# Fitting a minibinder to a DksA/TraR zinc finger protein

The site on this bacterial DksA/TraR C4-type zinc finger domain-containing protein is mostly helical, with leucines and valines set among many glutamates and several basic residues. A binder has to cover the nonpolar surface while leaving the charged groups either a partner or access to water.

Target sequence: MNTDIYKTKLEEEKKLLEEELKTMGKVDKTGDWEATPESEIKAQDVEDEGDMADRAEDYEERSSTLSVLESRLGDVNRALSLIENGQYGICEICKNKIEEVRLEVNPSARTCETCMKKVI

Starting minibinder, 72 residues: PPRYRKVSPRIAMIFYKEIVYEGVENFIEFGKEIVNYSDEEAERRSEEFVEKNGYHKFYIRVFFSLREIFRQ

Structure prediction before any mutation:
Amino acid sequence: MNTDIYKTKLEEEKKLLEEELKTMGKVDKTGDWEATPESEIKAQDVEDEGDMADRAEDYEERSSTLSVLESRLGDVNRALSLIENGQYGICEICKNKIEEVRLEVNPSARTCETCMKKVI
Amino acid sequence: PPRYRKVSPRIAMIFYKEIVYEGVENFIEFGKEIVNYSDEEAERRSEEFVEKNGYHKFYIRVFFSLREIFRQ
């Protein structure tokens, strides 16, 4: 399997994910992403005390979104490592090869299509 | 101001093309419908859709990006 195309896609996705994550949070000392506190964001648009409950929900939503993007970034980095080690494209559950058409759509896929449906 | 900021179009397409590959028809159909809603209605309906169907709230942001992409 020629992995150069997948590596290029993964590196591009990595950039996109890191840029998106920076809009929502910051990397802490351990390398984990943490949502930006409201005090760092609120300077321009929140002077209404009635909006404080909405802003707490907004913080939770950003934290939840950050978790999804961080998880995807983790999958991207894992896939890049597997390419480097020559182990890319193997389903983590059944150990069969992941379908190339699936990798073309999602090069960070960790499972084949059959096992993906069991995990959803 | 909208509570759910859009994700970048490229991020939205990363997740959306996986959904299209999987053939998840209710998601694809809702993504087309949301183009026609006002901002307030799109927010409410997206929240209902993700809760009813068990999707992560992150996908509300995807729907808002798809609205912009598909309106072109």

All structures are computed, and each effect is judged by a structure prediction model's interface score, with nothing measured in the lab. Each mutant is made from the working design, the best so far, and compared with it.

## 1. Positions 3, 7, 15 and 17

The first mutant combines R to N at position 3, V to R at 7, F to I at 15 and K to T at 17. It is far inferior by the score, and cannot be placed reliably on the target.

In the starting design, binder F15 in helix 1 covers target V68, L69 and R72, while binder R3 pairs with target E57. Losing either interaction could matter, but the mutations cannot be separated.

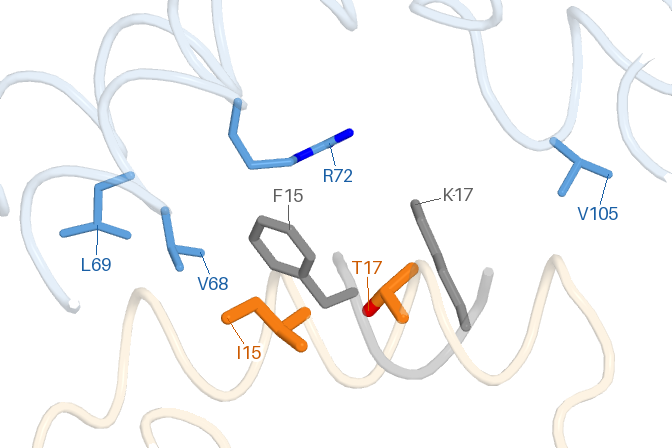
F to I at 15 and K to T at 17 near target V68, L69, R72 and V105, with old side chains gray, new ones orange and target residues blue. Dashes in these pictures mark polar contacts in a single prediction; the description keeps to bonds found in a majority of the models.

## 2. Position 22

E to H at position 22 leaves the score about level. Both side chains rest against target M116 from helix 1, so the negative charge seems dispensable. The working design keeps glutamate.

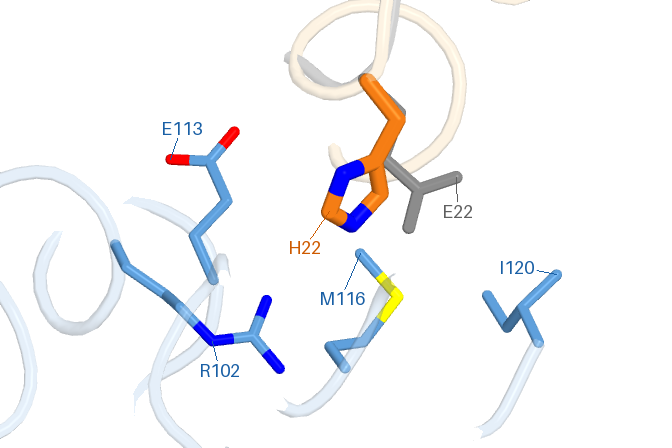
E to H at 22, near target E113, M116 and I120.

## 3. Position 61

R to M at position 61 is predicted to be neutral and is not kept. The helix 4 arginine forms a salt bridge with target E61 and a hydrogen bond with target T65. Methionine lies against target M24 and T65, perhaps replacing polar bonds with comparable nonpolar contact.

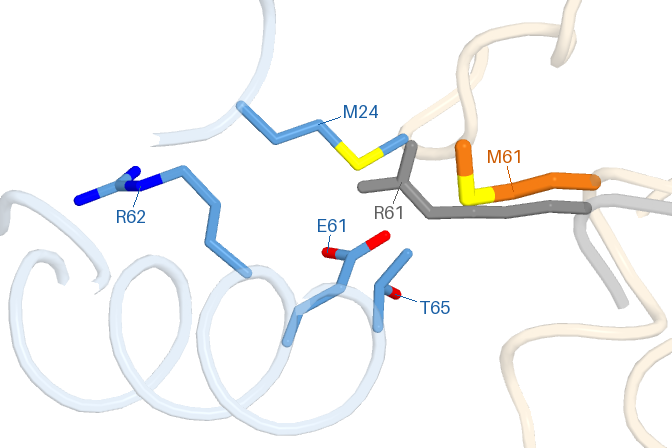
R to M at 61, with target M24, E61 and T65.

## 4. Positions 10, 14, 18 and 58

Together, R to W at position 10, I to Q at 14, E to Y at 18 and F to A at 58 give a large predicted loss. No dependable complex emerges. The mutant removes both the charge that pairs binder E18 with target R72 and the binder F58 ring that covers target T65, V68 and L69. Either is a plausible cause.

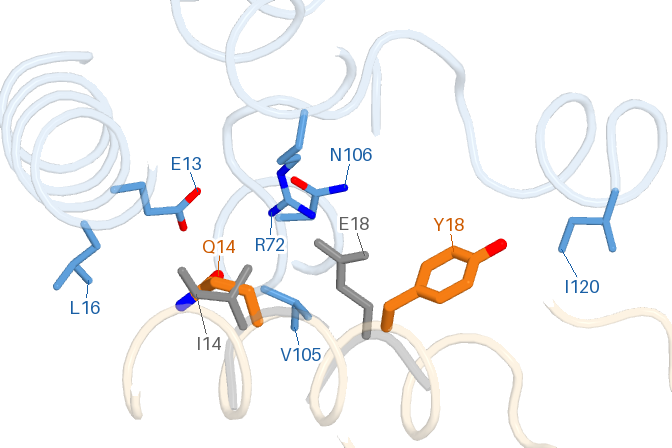
E to Y at 18 and I to Q at 14, laid onto the earlier pose near target E13, R72 and N106.

## 5. Position 56

H to P at position 56 is expected to enhance affinity, and proline enters the working design. This loop residue gives up its hydrogen bond to target S64 but still touches target V68. Elsewhere, binder R3 gains a salt bridge with target D54. Proline restricts the backbone and may steady the approach to helix 4.

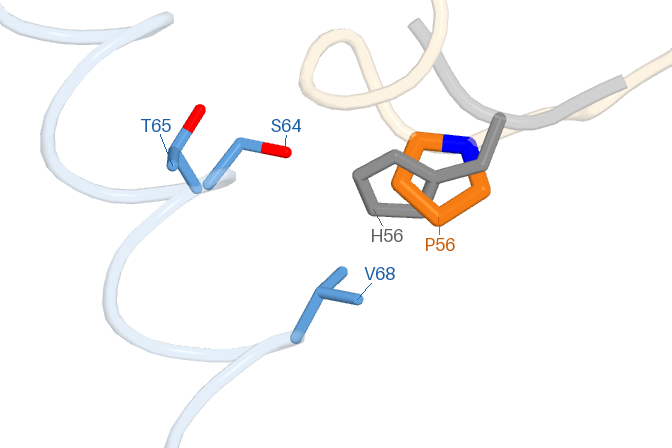
H to P at 56, beside target S64, T65 and V68.

## 6. Position 17

K to R at position 17 makes little difference to the score and is set aside. The helix 1 lysine only grazes target V105, whereas arginine hydrogen-bonds to that residue's backbone and pairs with target E13. The cost of taking these groups out of water may offset their new bonds.

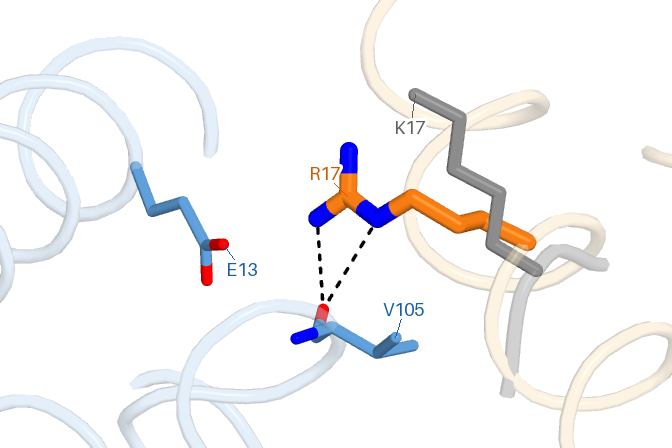
K to R at 17, with target E13 and V105.

## 7. Position 57

K to N at position 57 is predicted to diminish binding. From helix 4, lysine pairs with target E60, leans on target E61 and makes a backbone hydrogen bond to target S64. Asparagine holds no lasting contact, and binder R3 loses its bridges to target D54 and E57, suggesting a wider shift in fit.

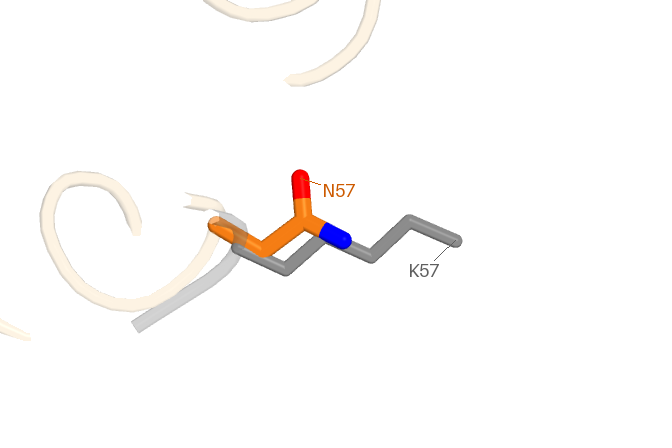
K to N at 57, with the old binder laid onto the new pose and no target residue close enough to draw.

## 8. Position 5

With R to I at position 5, the score is essentially unchanged. Neither side chain engages the target steadily from this loop, which probably explains the tolerance. Arginine stays.

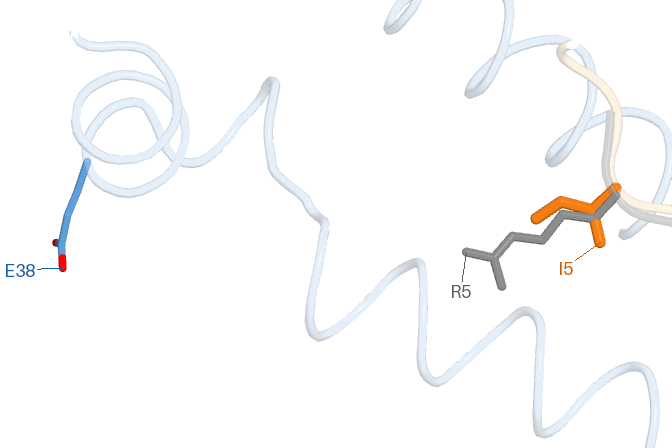
R to I at 5, with target E38.

## 9. Position 21

Y to D at position 21 is expected to hurt. The helix 1 tyrosine spreads across target V101, R102, V105 and E113, hydrogen-bonding to the last. Aspartate reaches only target R102, and its new salt bridge apparently cannot replace the ring's broad coverage.

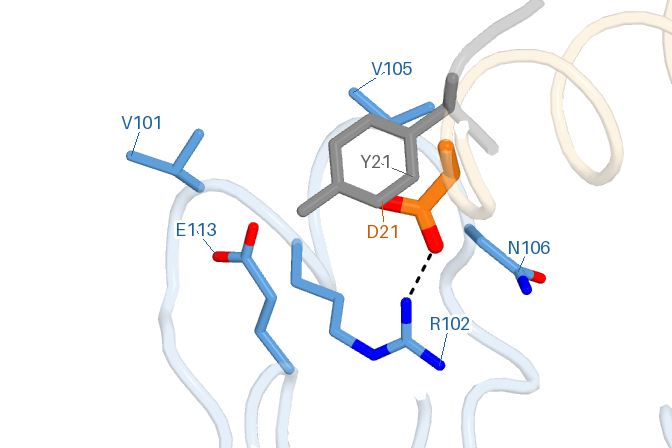
Y to D at 21, among target V101, R102, V105 and E113.

## 10. Position 10

R to F at position 10 ties with the working design and is not adopted. Both residues lie on target L16 from helix 1, so arginine's hydrocarbon stem may already supply what this contact needs.

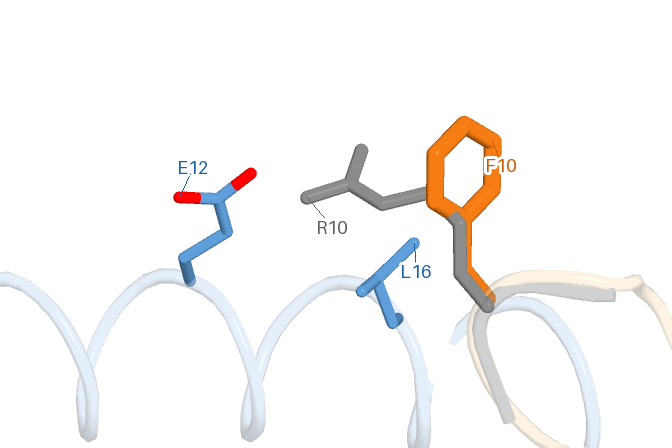
R to F at 10, near target E12 and L16.

## 11. Position 18

E to W at position 18 is predicted to diminish binding sharply. The helix 1 glutamate pairs with target R72 and hydrogen-bonds to target N106, while the mutant has no trustworthy placement. A bulky, uncharged ring probably suits this polar spot poorly, though size and charge are not tested apart.

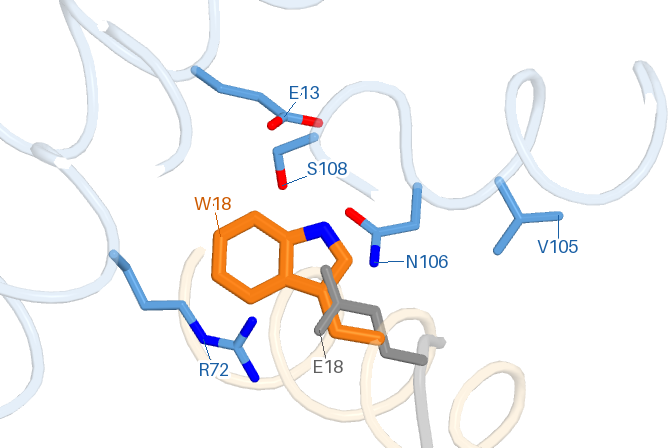
E to W at 18, near target R72, V105 and N106.

## 12. Positions 3, 14, 15 and 47

This mutant carries R to V at position 3, I to M at 14, F to L at 15 and E to V at 47, and is inferior by the score.

Binder V3 loses the salt bridges to target D54, E57 and D58. Binder L15 merely brushes target R72, no longer covering target V68 and L69. Binder M14 adds contact with target R72, and binder V47 removes a like charge near target E57. The losses seem to outweigh these possible benefits, but no single cause is isolated.

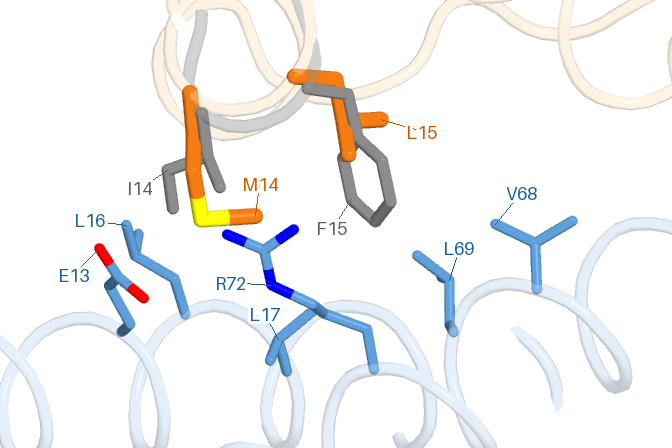
I to M at 14 and F to L at 15, with target E13, V68, L69 and R72.

## 13. Position 58

A large predicted loss follows F to W at position 58. Phenylalanine in helix 4 nestles against target T65, V68 and L69, with a backbone hydrogen bond to target S64. Tryptophan retains only target V68, suggesting that the larger ring does not fit the same space.

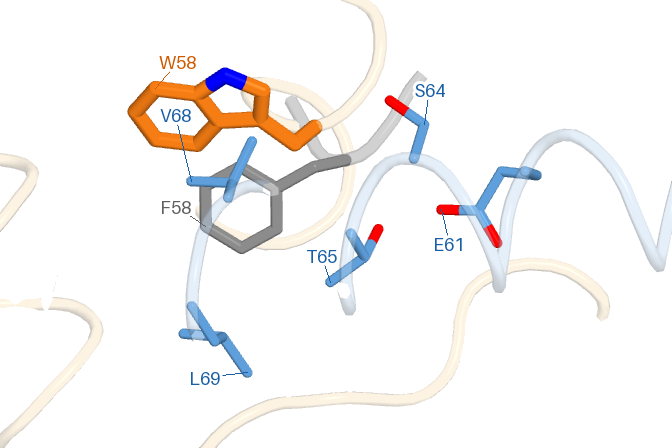
F to W at 58, with target S64, T65, V68 and L69.

## 14. Position 57

K to Y at position 57 is neutral by the score, so lysine stays. Tyrosine loses the salt bridge to target E60 but keeps the backbone hydrogen bond to target S64. Asparagine loses both, so backbone placement may matter more here than charge.

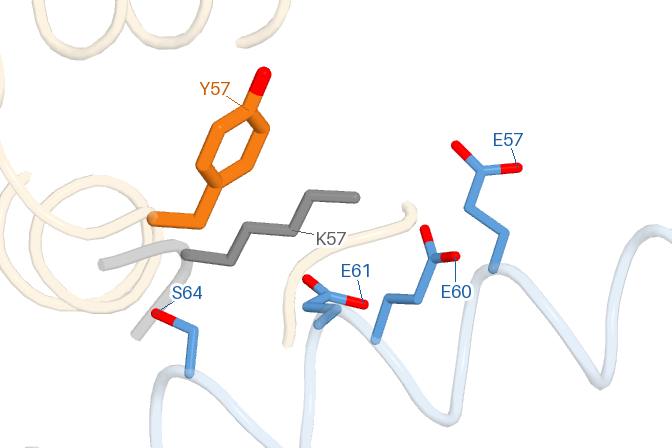
K to Y at 57, near target E60, E61 and S64.

## 15. Positions 4, 17, 18 and 53

Y to K at position 4, K to R at 17, E to D at 18 and N to H at 53 are together predicted to boost binding. All four join the working design.

The shorter binder D18 preserves the bonds to target R72 and N106. Binder K4 lacks tyrosine's contact with target E61, which now pairs with binder R5, and binder S8 adds a hydrogen bond to target E20. Binder R17 only skims target V105, and binder position 53 still has no stable contact. No one mutation can take the credit.

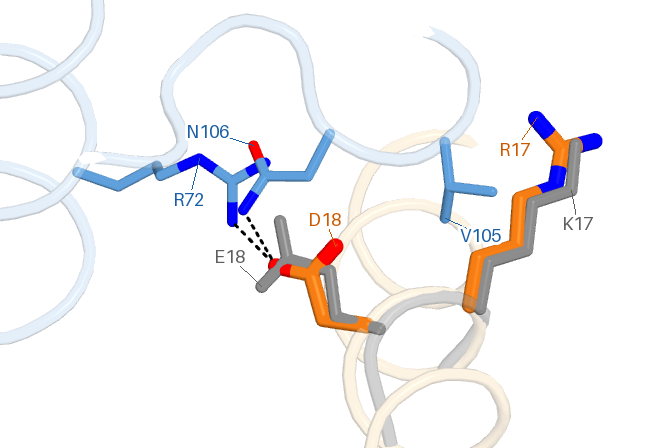
E to D at 18 and K to R at 17, with target R72, V105 and N106.

## 16. Positions 14, 17, 18 and 57

Combining I to F at position 14, R to F at 17, D to K at 18 and K to Y at 57 is expected to reduce affinity greatly. The modelled complex is too uncertain to read. Binder K18 is a reasonable suspect, since it puts a positive charge where an acid pairs with target R72, but the other mutations may contribute.

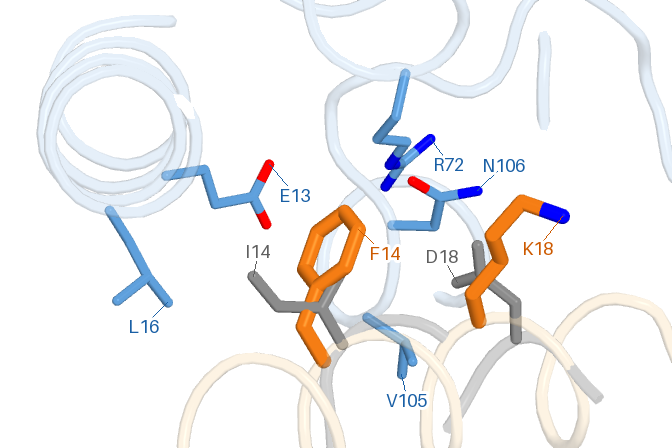
D to K at 18 and I to F at 14, near target E13, R72 and N106.

## 17. Position 61

R to S at position 61 is a predicted loss. Serine hydrogen-bonds to target E61 but gives up arginine's salt bridge and its packing against target E61 and T65. Since methionine is tolerated in an earlier background, side-chain length seems more important than charge.

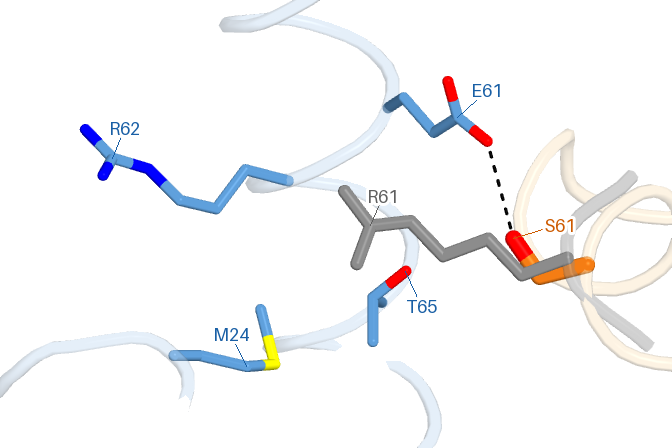
R to S at 61, with target E61, R62 and T65.

## 18. Position 22

E to L at position 22 is superior by the score and is kept. Leucine retains contact with target M116 and I120 and adds target E113. Nearby, binder Y21 gains contact with target V101, and binder D18 switches its salt bridge from target R72 to R102. Histidine also removes the acid but brings no gain, so leucine's nonpolar fit is the likelier explanation.

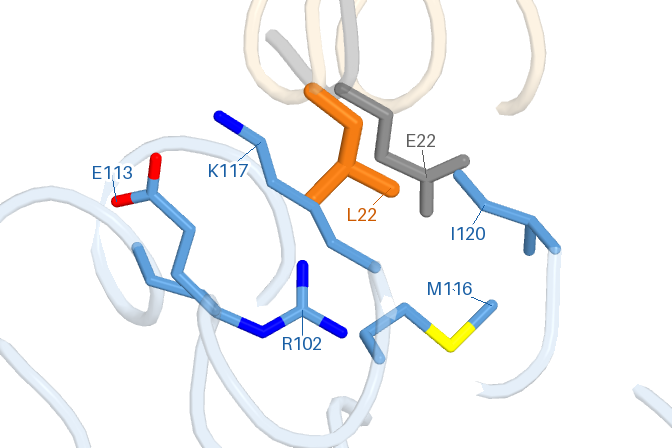
E to L at 22, against target E113, M116 and I120.

## The resulting design

Mutant 18 is the overall best: PPRKRKVSPRIAMIFYRDIVYLGVENFIEFGKEIVNYSDEEAERRSEEFVEKHGYPKFYIRVFFSLREIFRQ

It carries binder K4, R17, D18, L22, H53 and P56. It is far superior to the start by the score, with a confidently predicted interface.

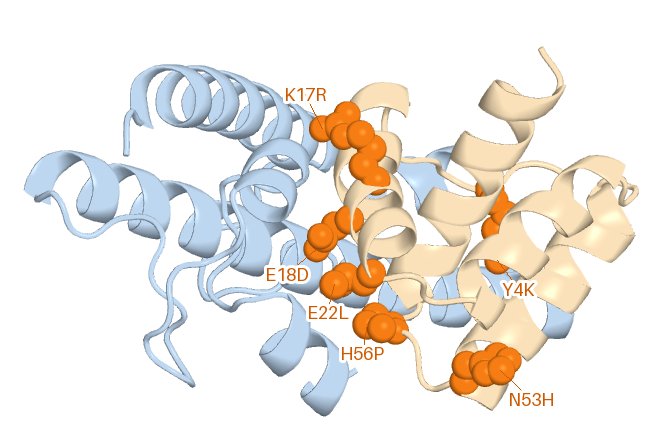
The final complex, with the target pale blue, the binder pale orange and side chains that differ from the start as orange spheres.

## What this target wants

The predictions favor an interface carried by binder helices 1 and 4. Phenylalanines at binder positions 15 and 58 cover target V68 and L69, although position 15 is only tested in combination. Binder I11, never varied, covers target L16 and L17.

On the binder's helix 1, they favor an acid at 18 within reach of target N106 and an arginine, tyrosine at 21 across target V101 and V105, and leucine at 22 against target M116 and I120. Around helix 4, they favor proline at 56, a residue at 57 that preserves the backbone bond to target S64, and a long side chain at 61.

They disfavor tryptophan at binder position 18 or 58, aspartate at 21, asparagine at 57 and serine at 61. A new polar bond is not expected to help when it costs broad, well-fitted packing.